Student: What chemical problem does this site on the DUF1653 domain-containing protein pose for an antibody?

Tutor: It mixes greasy and charged side chains across strands, loops and a helical stretch. Burying hydrocarbon generally pays, but stripping water from a charge or a backbone amide costs energy unless the binder supplies a partner.

Student: The target sequence is MTEIKPGKYKHFKGAVYEVLGIAKHSETLDELVLYQHDGQYWVRPVAMFLETIERSGRIMPRFEFIGE

The starting antibody Fv is VH: EVQLVESGPALVKPTQTLTLTCSFSGFSLTASGIRVSWIRQPPGKALEWLALILSNPGFTYITYSSSLKTRLTISKDTSKSQVVLTMTNMDPVDTATYYCARVIFLGEGSPVIFTLWGRGTLVTVSS VL: QPVLTQPPSASGTPGQRVTISCSGSSSNIGNISVSWYQQVPGTAPKLLIYGDDKRPSGVPDRFSGSKSATSASLAISGLQSEDEADYYCAAREGPNTLDLVFGGGTKLTVL

This is the structural model for those sequences.
């Protein structure tokens, strides 16, 4: 089960993405996060969206929800 | 200090539903989110992965062992810093020590790593 | 067949080097990093190696990990009596899932 709140998510490098929801790849059934950035629709595997990263000795999420 | 503690009944009768709680402390849920997995180990046998919950504000992902998924439900209570696992229709073969563990992703290729384990709780299923 | 296969037992004498294998497939070990866990009898597992070959803080450098093709290996050099434990490898079941699998475990006896 995957649930994502539509809205703005901040990438750890500072860019802000508008998340629209979850899509499924029709052939592989992989779950993908659908988002907009710079006027373009993009998809990213759910696992990559949920990643934590290490930066300057701190562990933080790759994407952080910041509002609708 | 970061800690996880499992709690629940030590004895369950066959067909009953098991409810286990993982209580955790010593880290911020708002900064790191909820990242918890359940693993069990029958006496003298191998570790068996059961379930995973990854929950950030706005984003929750849950997955279960494919062989047990119809019997398992995992949920969170952020206000209590708890994760709850239920397992229906218990059978004597489900007798095991049940662990909860903290999970992180590190680096490229995003391995899922159990960085910290609770002490475990033995659940015996017997008539 | 377990997705990750380990020998059920291994043994060595103090001071020797012992290796424990973990055999998988191209879909898991071939593409996803492996972690190793140590379980002293009667205790919870402890993270020993992650990312195929990295040691968390507090793990002695006599523990090392490696990976070749679809097989991973844990090596313990300078074997000590306290290393007597069960050892488990773990990985994701494949590149498109976060589902996890453990190897069957290896009981290491220090003679």

How do we judge a mutation?

Tutor: We compare it with the working design, the best so far. All structures and binding changes here come from a model's assessment of each interface, not from measurement. Numbering runs sequentially along each chain, without an antibody scheme.

Student: What does heavy V112L do in CDR-H3?

Tutor: Predicted affinity decreases. The model cannot place the antibody reliably with either residue, so contacts offer no explanation. We keep Val112.

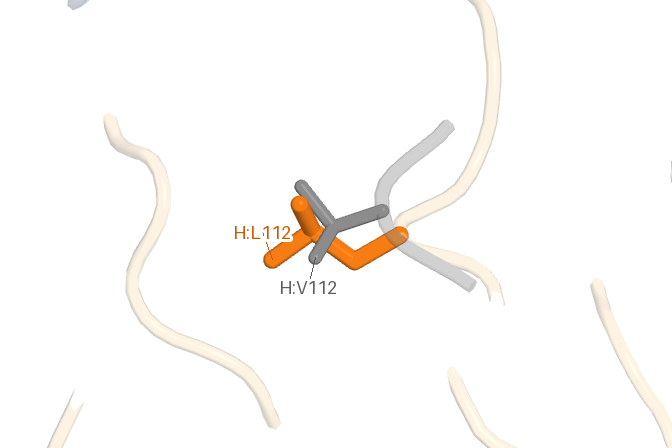
Heavy V112L, with the old binder overlaid on the new pose and no target residue near enough to draw; close-ups show old side chains gray, new ones orange and target residues blue. Here and below, any dashes link polar atoms that lie close in one sampled model; the text follows the consensus of the predictions, so the two can differ.

Student: And heavy T60L, in CDR-H2?

Tutor: The calculation favors it, and a well-defined pose appears. Leu60 rests against target Met1 and Glu3, and its backbone hydrogen-bonds to that of Glu3. A longer, nonpolar side chain plausibly helps seat the loop along this strand. It enters the working design.

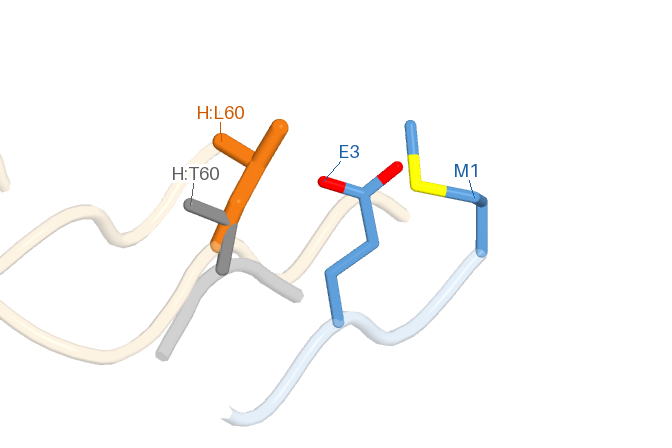
Heavy T60L with target Met1 and Glu3.

Student: What about its isomer, through heavy L60I?

Tutor: That is expected to be a weaker binder, and the pose becomes uncertain again. Isoleucine, like threonine, branches right beside the backbone, so the fit against target Met1 and Glu3 may depend on leucine's shape as well as its greasiness.

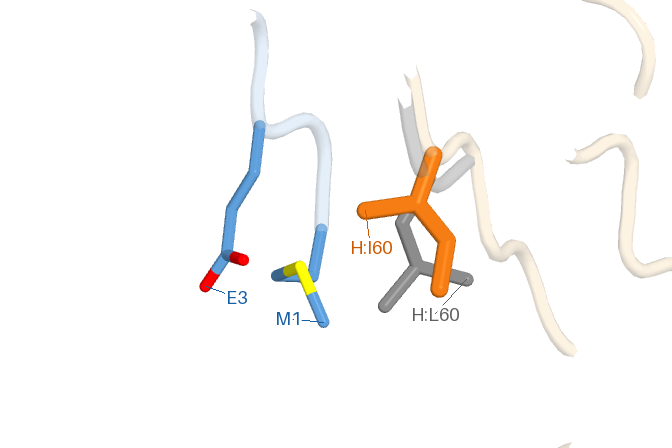
Heavy L60I with target Met1 and Glu3.

Student: How does heavy G109H fare in CDR-H3?

Tutor: Predicted affinity is essentially unchanged. Neither residue engages the target consistently, which may explain why the added ring matters little. Gly109 stays.

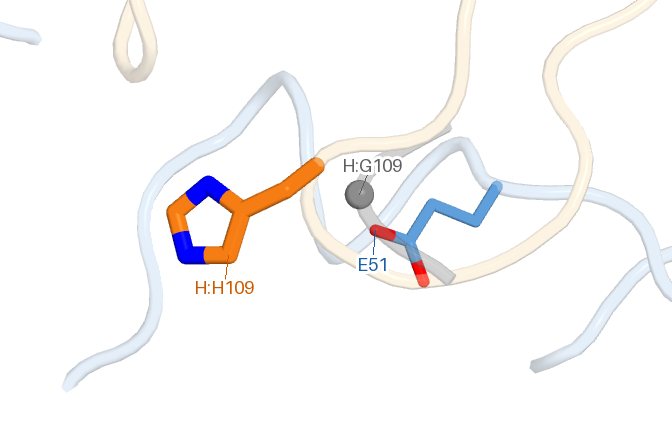
Heavy G109H with target Glu51.

Student: Back in CDR-H2, what about heavy L60P?

Tutor: It is strongly disfavored by the calculation, and no reliable pose remains. Proline lacks an amide hydrogen and restricts the backbone, so it probably disrupts the pairing with target Glu3 while giving up leucine's reach.

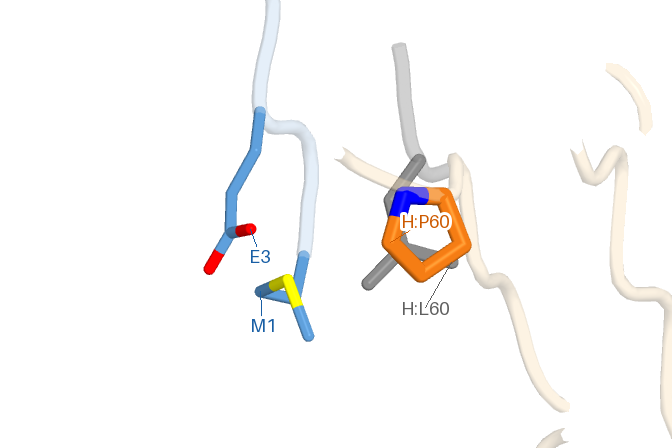
Heavy L60P, overlaid on the earlier design's pose, with target Met1 and Glu3.

Student: What happens with heavy L106I in CDR-H3?

Tutor: The calculation rates it about level. Leu106 lies against target Ile53, Glu54 and Ile59, while isoleucine keeps only the last two. This spot seems to accept either shape, and we retain leucine.

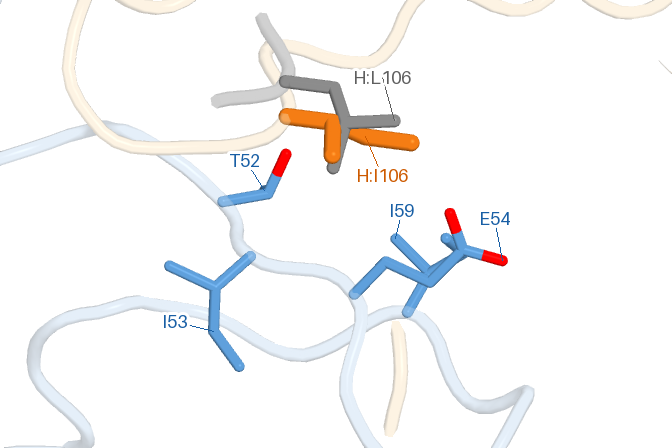
Heavy L106I with target Thr52, Ile53, Glu54 and Ile59.

Student: And heavy I113K, in the same loop?

Tutor: Predicted affinity increases, so Lys113 joins the working design. Neither residue makes a persistent target contact in this round. A positive charge might complement the acidic target, but the contacts don't establish that.

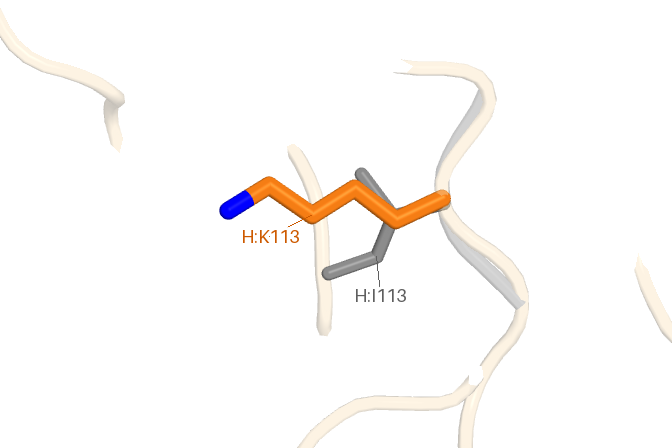
Heavy I113K, with no target residue near enough to draw.

Student: What does heavy Y61K do in CDR-H2?

Tutor: Predicted affinity is lower. Tyr61 covers target Thr2, Val46 and Leu50. Lysine still touches Thr2 and Leu50, adding a hydrogen bond to Thr2 and a salt bridge to target Glu31, while heavy Phe59 also reaches Thr2. But the Val46 contact goes. I infer that broad aromatic coverage outweighs the new polar bonds, and Tyr61 stays.

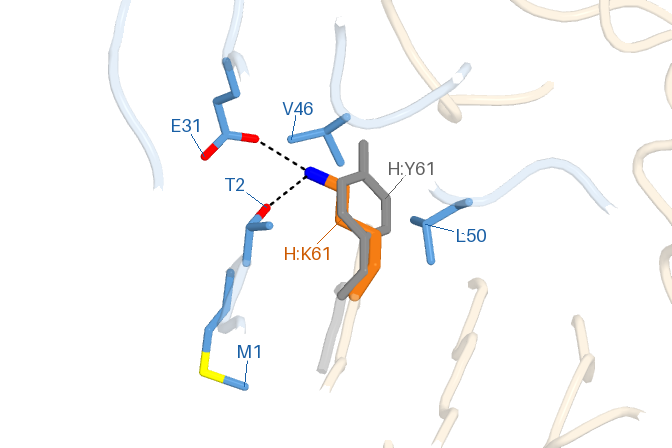
Heavy Y61K with target Met1, Thr2, Glu31, Val46 and Leu50.

Student: What about heavy G58L, also in CDR-H2?

Tutor: The calculation disfavors it. Gly58 makes backbone hydrogen bonds with target Lys5 and Tyr9. Leucine keeps the Lys5 bond and leans on target Lys5 and Phe65, but loses the Tyr9 bond. Light Asn96 also meets target Pro45. Leucine may be too bulky here despite the added packing, so we leave it out.

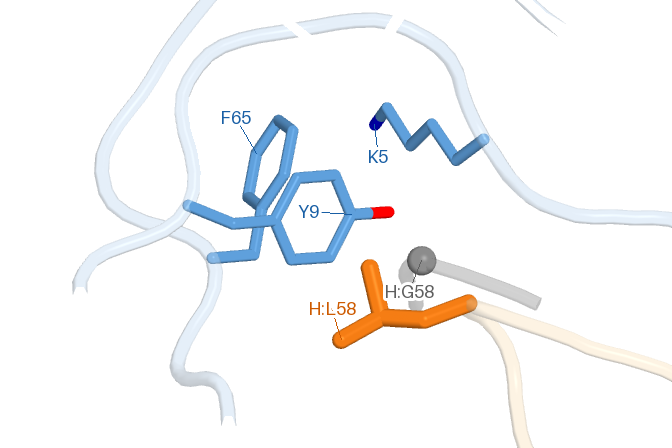
Heavy G58L with target Lys5, Tyr9 and Phe65.

Student: How about heavy G58A + light G94S, the latter in CDR-L3?

Tutor: The pair is expected to give a stronger binder, and both carry forward. Ala58 keeps the Lys5 bond and exchanges the Tyr9 bond for contact with target Phe65. Light Ser94 has no lasting target contact. Elsewhere, heavy Lys113 forms a salt bridge with target Glu54. Light Arg92 packs and forms a salt bridge with target Glu51, which heavy Ser110 releases. This round alone cannot divide the credit.

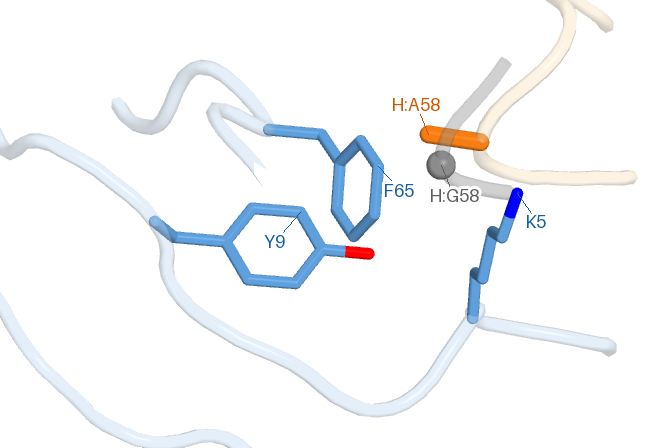
Heavy G58A with target Lys5, Tyr9 and Phe65.

Student: What if we apply heavy A58G and keep light Ser94?

Tutor: Predicted affinity falls. The Tyr9 bond returns, as does heavy Ser110's bond to target Glu51, but the Phe65 contact and both salt bridges disappear. So alanine itself contributes, and it stays. Its methyl probably reaches Phe65 without leucine's crowding. Ser94's own contribution remains unclear.

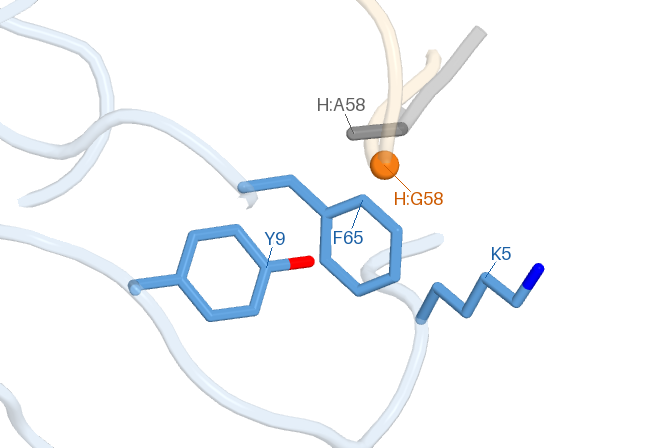
Heavy A58G with target Lys5, Tyr9 and Phe65.

Student: What comes of heavy F105I in CDR-H3?

Tutor: It is expected to be a much weaker binder. Isoleucine preserves phenylalanine's backbone hydrogen bonds with target Thr52 and adds contact with target Glu51. Heavy Ser110 returns to Glu51, and light Asn96 bonds to target Asp30, but heavy Lys113 and light Arg92 lose their salt bridges. The ring may help organize the loop. We keep Phe105.

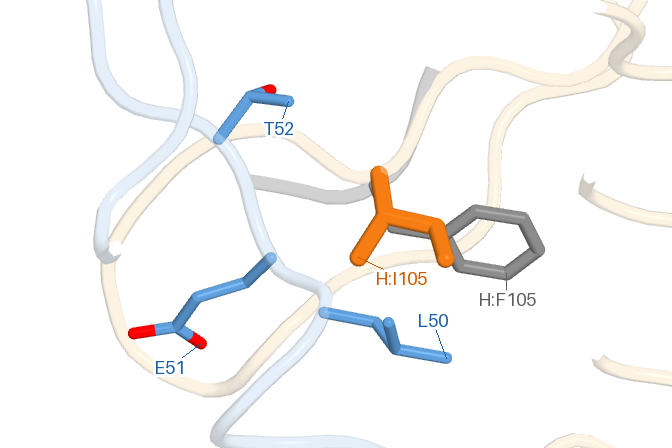
Heavy F105I with target Leu50, Glu51 and Thr52.

Student: And heavy P57L + F105Y, spanning CDR-H2 and CDR-H3?

Tutor: Together they are disfavored by the calculation, and neither is kept. Position 57 only grazes target Lys5 with either residue, and Tyr105 maintains the Thr52 bonds. Light Arg92 loses its packing against target Glu51, but that explains little, and we cannot blame either mutation individually.

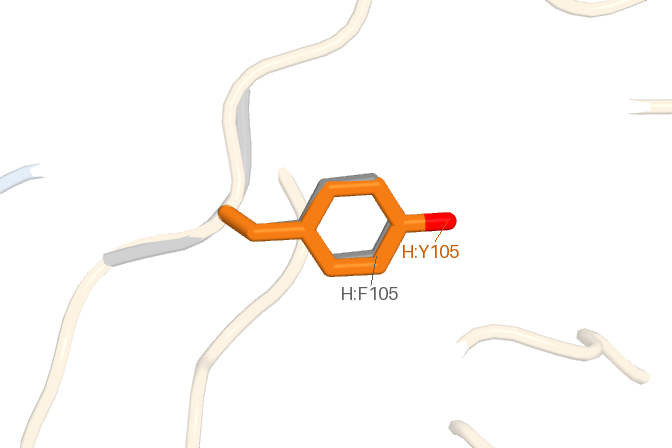
Heavy F105Y, with no target residue near enough to draw.

Student: What about heavy F59I in CDR-H2?

Tutor: Predicted affinity is higher, and the working design takes Ile59. Phenylalanine touches target Ile4 and Leu50. Isoleucine keeps only Leu50, which heavy Leu54 now reaches too. The smaller side chain may let the loop settle more snugly there. Light Arg92 loses its Glu51 packing here as well, so that contact appears dispensable.

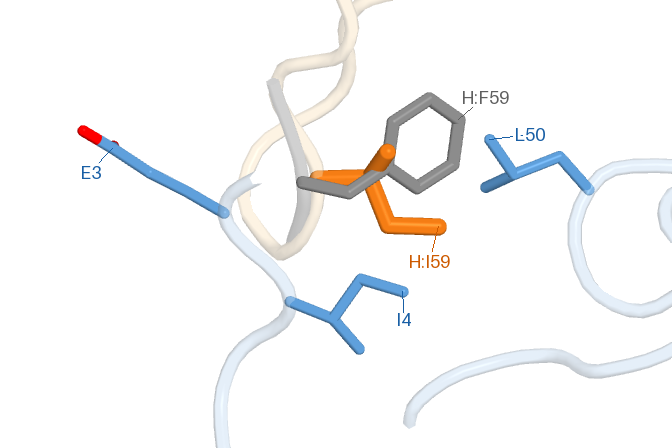
Heavy F59I with target Glu3, Ile4 and Leu50.

Student: How does heavy F105A compare?

Tutor: Predicted affinity drops, so Phe105 remains. The Thr52 bonds survive, heavy Arg35 gains a hydrogen bond to target Leu50's backbone, and heavy Leu106 picks up target Glu54. Those contacts don't account for the decline, though a role for the ring in shaping the loop would fit.

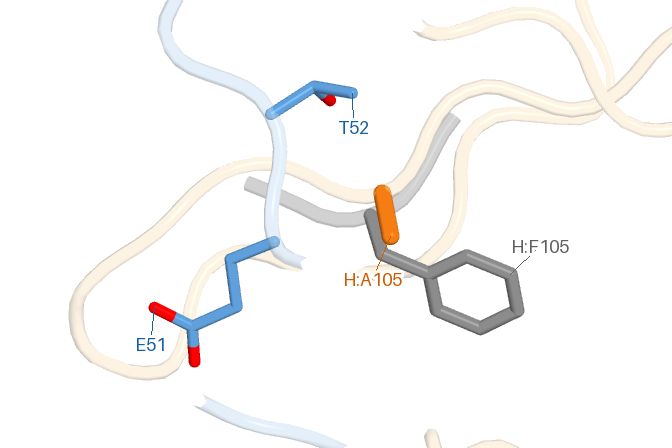
Heavy F105A with target Glu51 and Thr52.

Student: And its neighbor, with heavy L106Y?

Tutor: Predicted affinity decreases sharply. In this working design, Leu106 sits against target Ile53. Tyrosine instead contacts target Glu54 and Ile59 and makes a backbone hydrogen bond with Thr52. Heavy Arg35 again bonds to target Leu50, but heavy Lys113 loses its salt bridge to Glu54. Since isoleucine is tolerated without touching Ile53, I suspect the ring's bulk and the broken ion pair. Leucine stays.

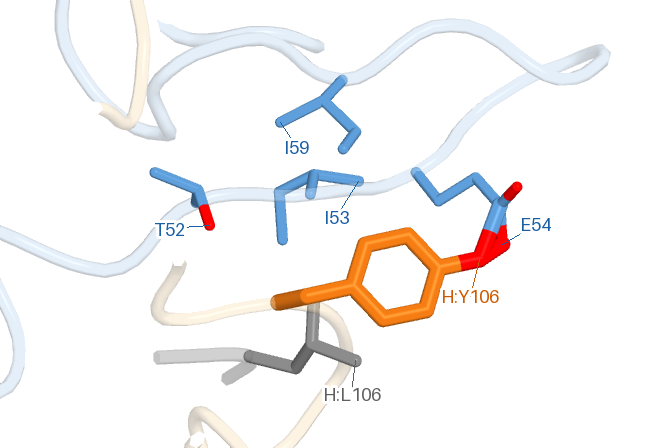
Heavy L106Y with target Thr52, Ile53, Glu54 and Ile59.

Student: Which design comes out best overall?

Tutor: The one carrying heavy G58A + F59I + T60L + I113K and light G94S. Its interface is confidently modelled, and its predicted affinity is far higher than the starting design's. Its sequence is VH: EVQLVESGPALVKPTQTLTLTCSFSGFSLTASGIRVSWIRQPPGKALEWLALILSNPAILYITYSSSLKTRLTISKDTSKSQVVLTMTNMDPVDTATYYCARVIFLGEGSPVKFTLWGRGTLVTVSS VL: QPVLTQPPSASGTPGQRVTISCSGSSSNIGNISVSWYQQVPGTAPKLLIYGDDKRPSGVPDRFSGSKSATSASLAISGLQSEDEADYYCAARESPNTLDLVFGGGTKLTVL

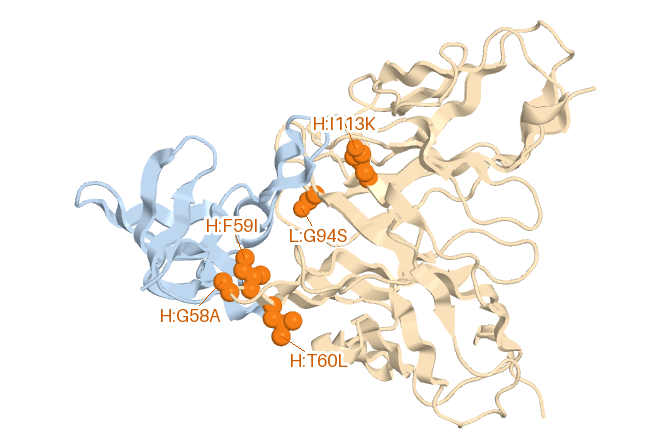
The whole final complex, with the target pale blue, the binder pale orange and side chains that differ from the start as orange spheres.

Student: So what does this target want from a binder?

Tutor: The predictions favor backbone pairing along its strands, supported by well-fitted hydrophobic side chains. Heavy Ala58, Leu60 and Ile62 bond to the backbones of target Lys5, Glu3 and Met1, while heavy Phe105 and Gly107 pair with target Thr52.

In CDR-H2, they favor a methyl at 58 beside target Phe65, isoleucine at 59, leucine at 60 and tyrosine at 61. Heavy Leu54, Ile59 and Tyr61, together with light Leu98, gather around target Leu50. In CDR-H3, they favor phenylalanine at 105 and a medium aliphatic residue at 106, with heavy Ile104 against target Ile59. Positive charges at heavy 113 and light 92 complement target Glu54 and Glu51.

The calculation argues against glycine or leucine at heavy 58, proline or branching next to the backbone at 60, lysine at 61, isoleucine or alanine at 105, and tyrosine at 106. An extra contact is no guarantee of higher predicted affinity, particularly when existing packing or salt bridges are lost in exchange.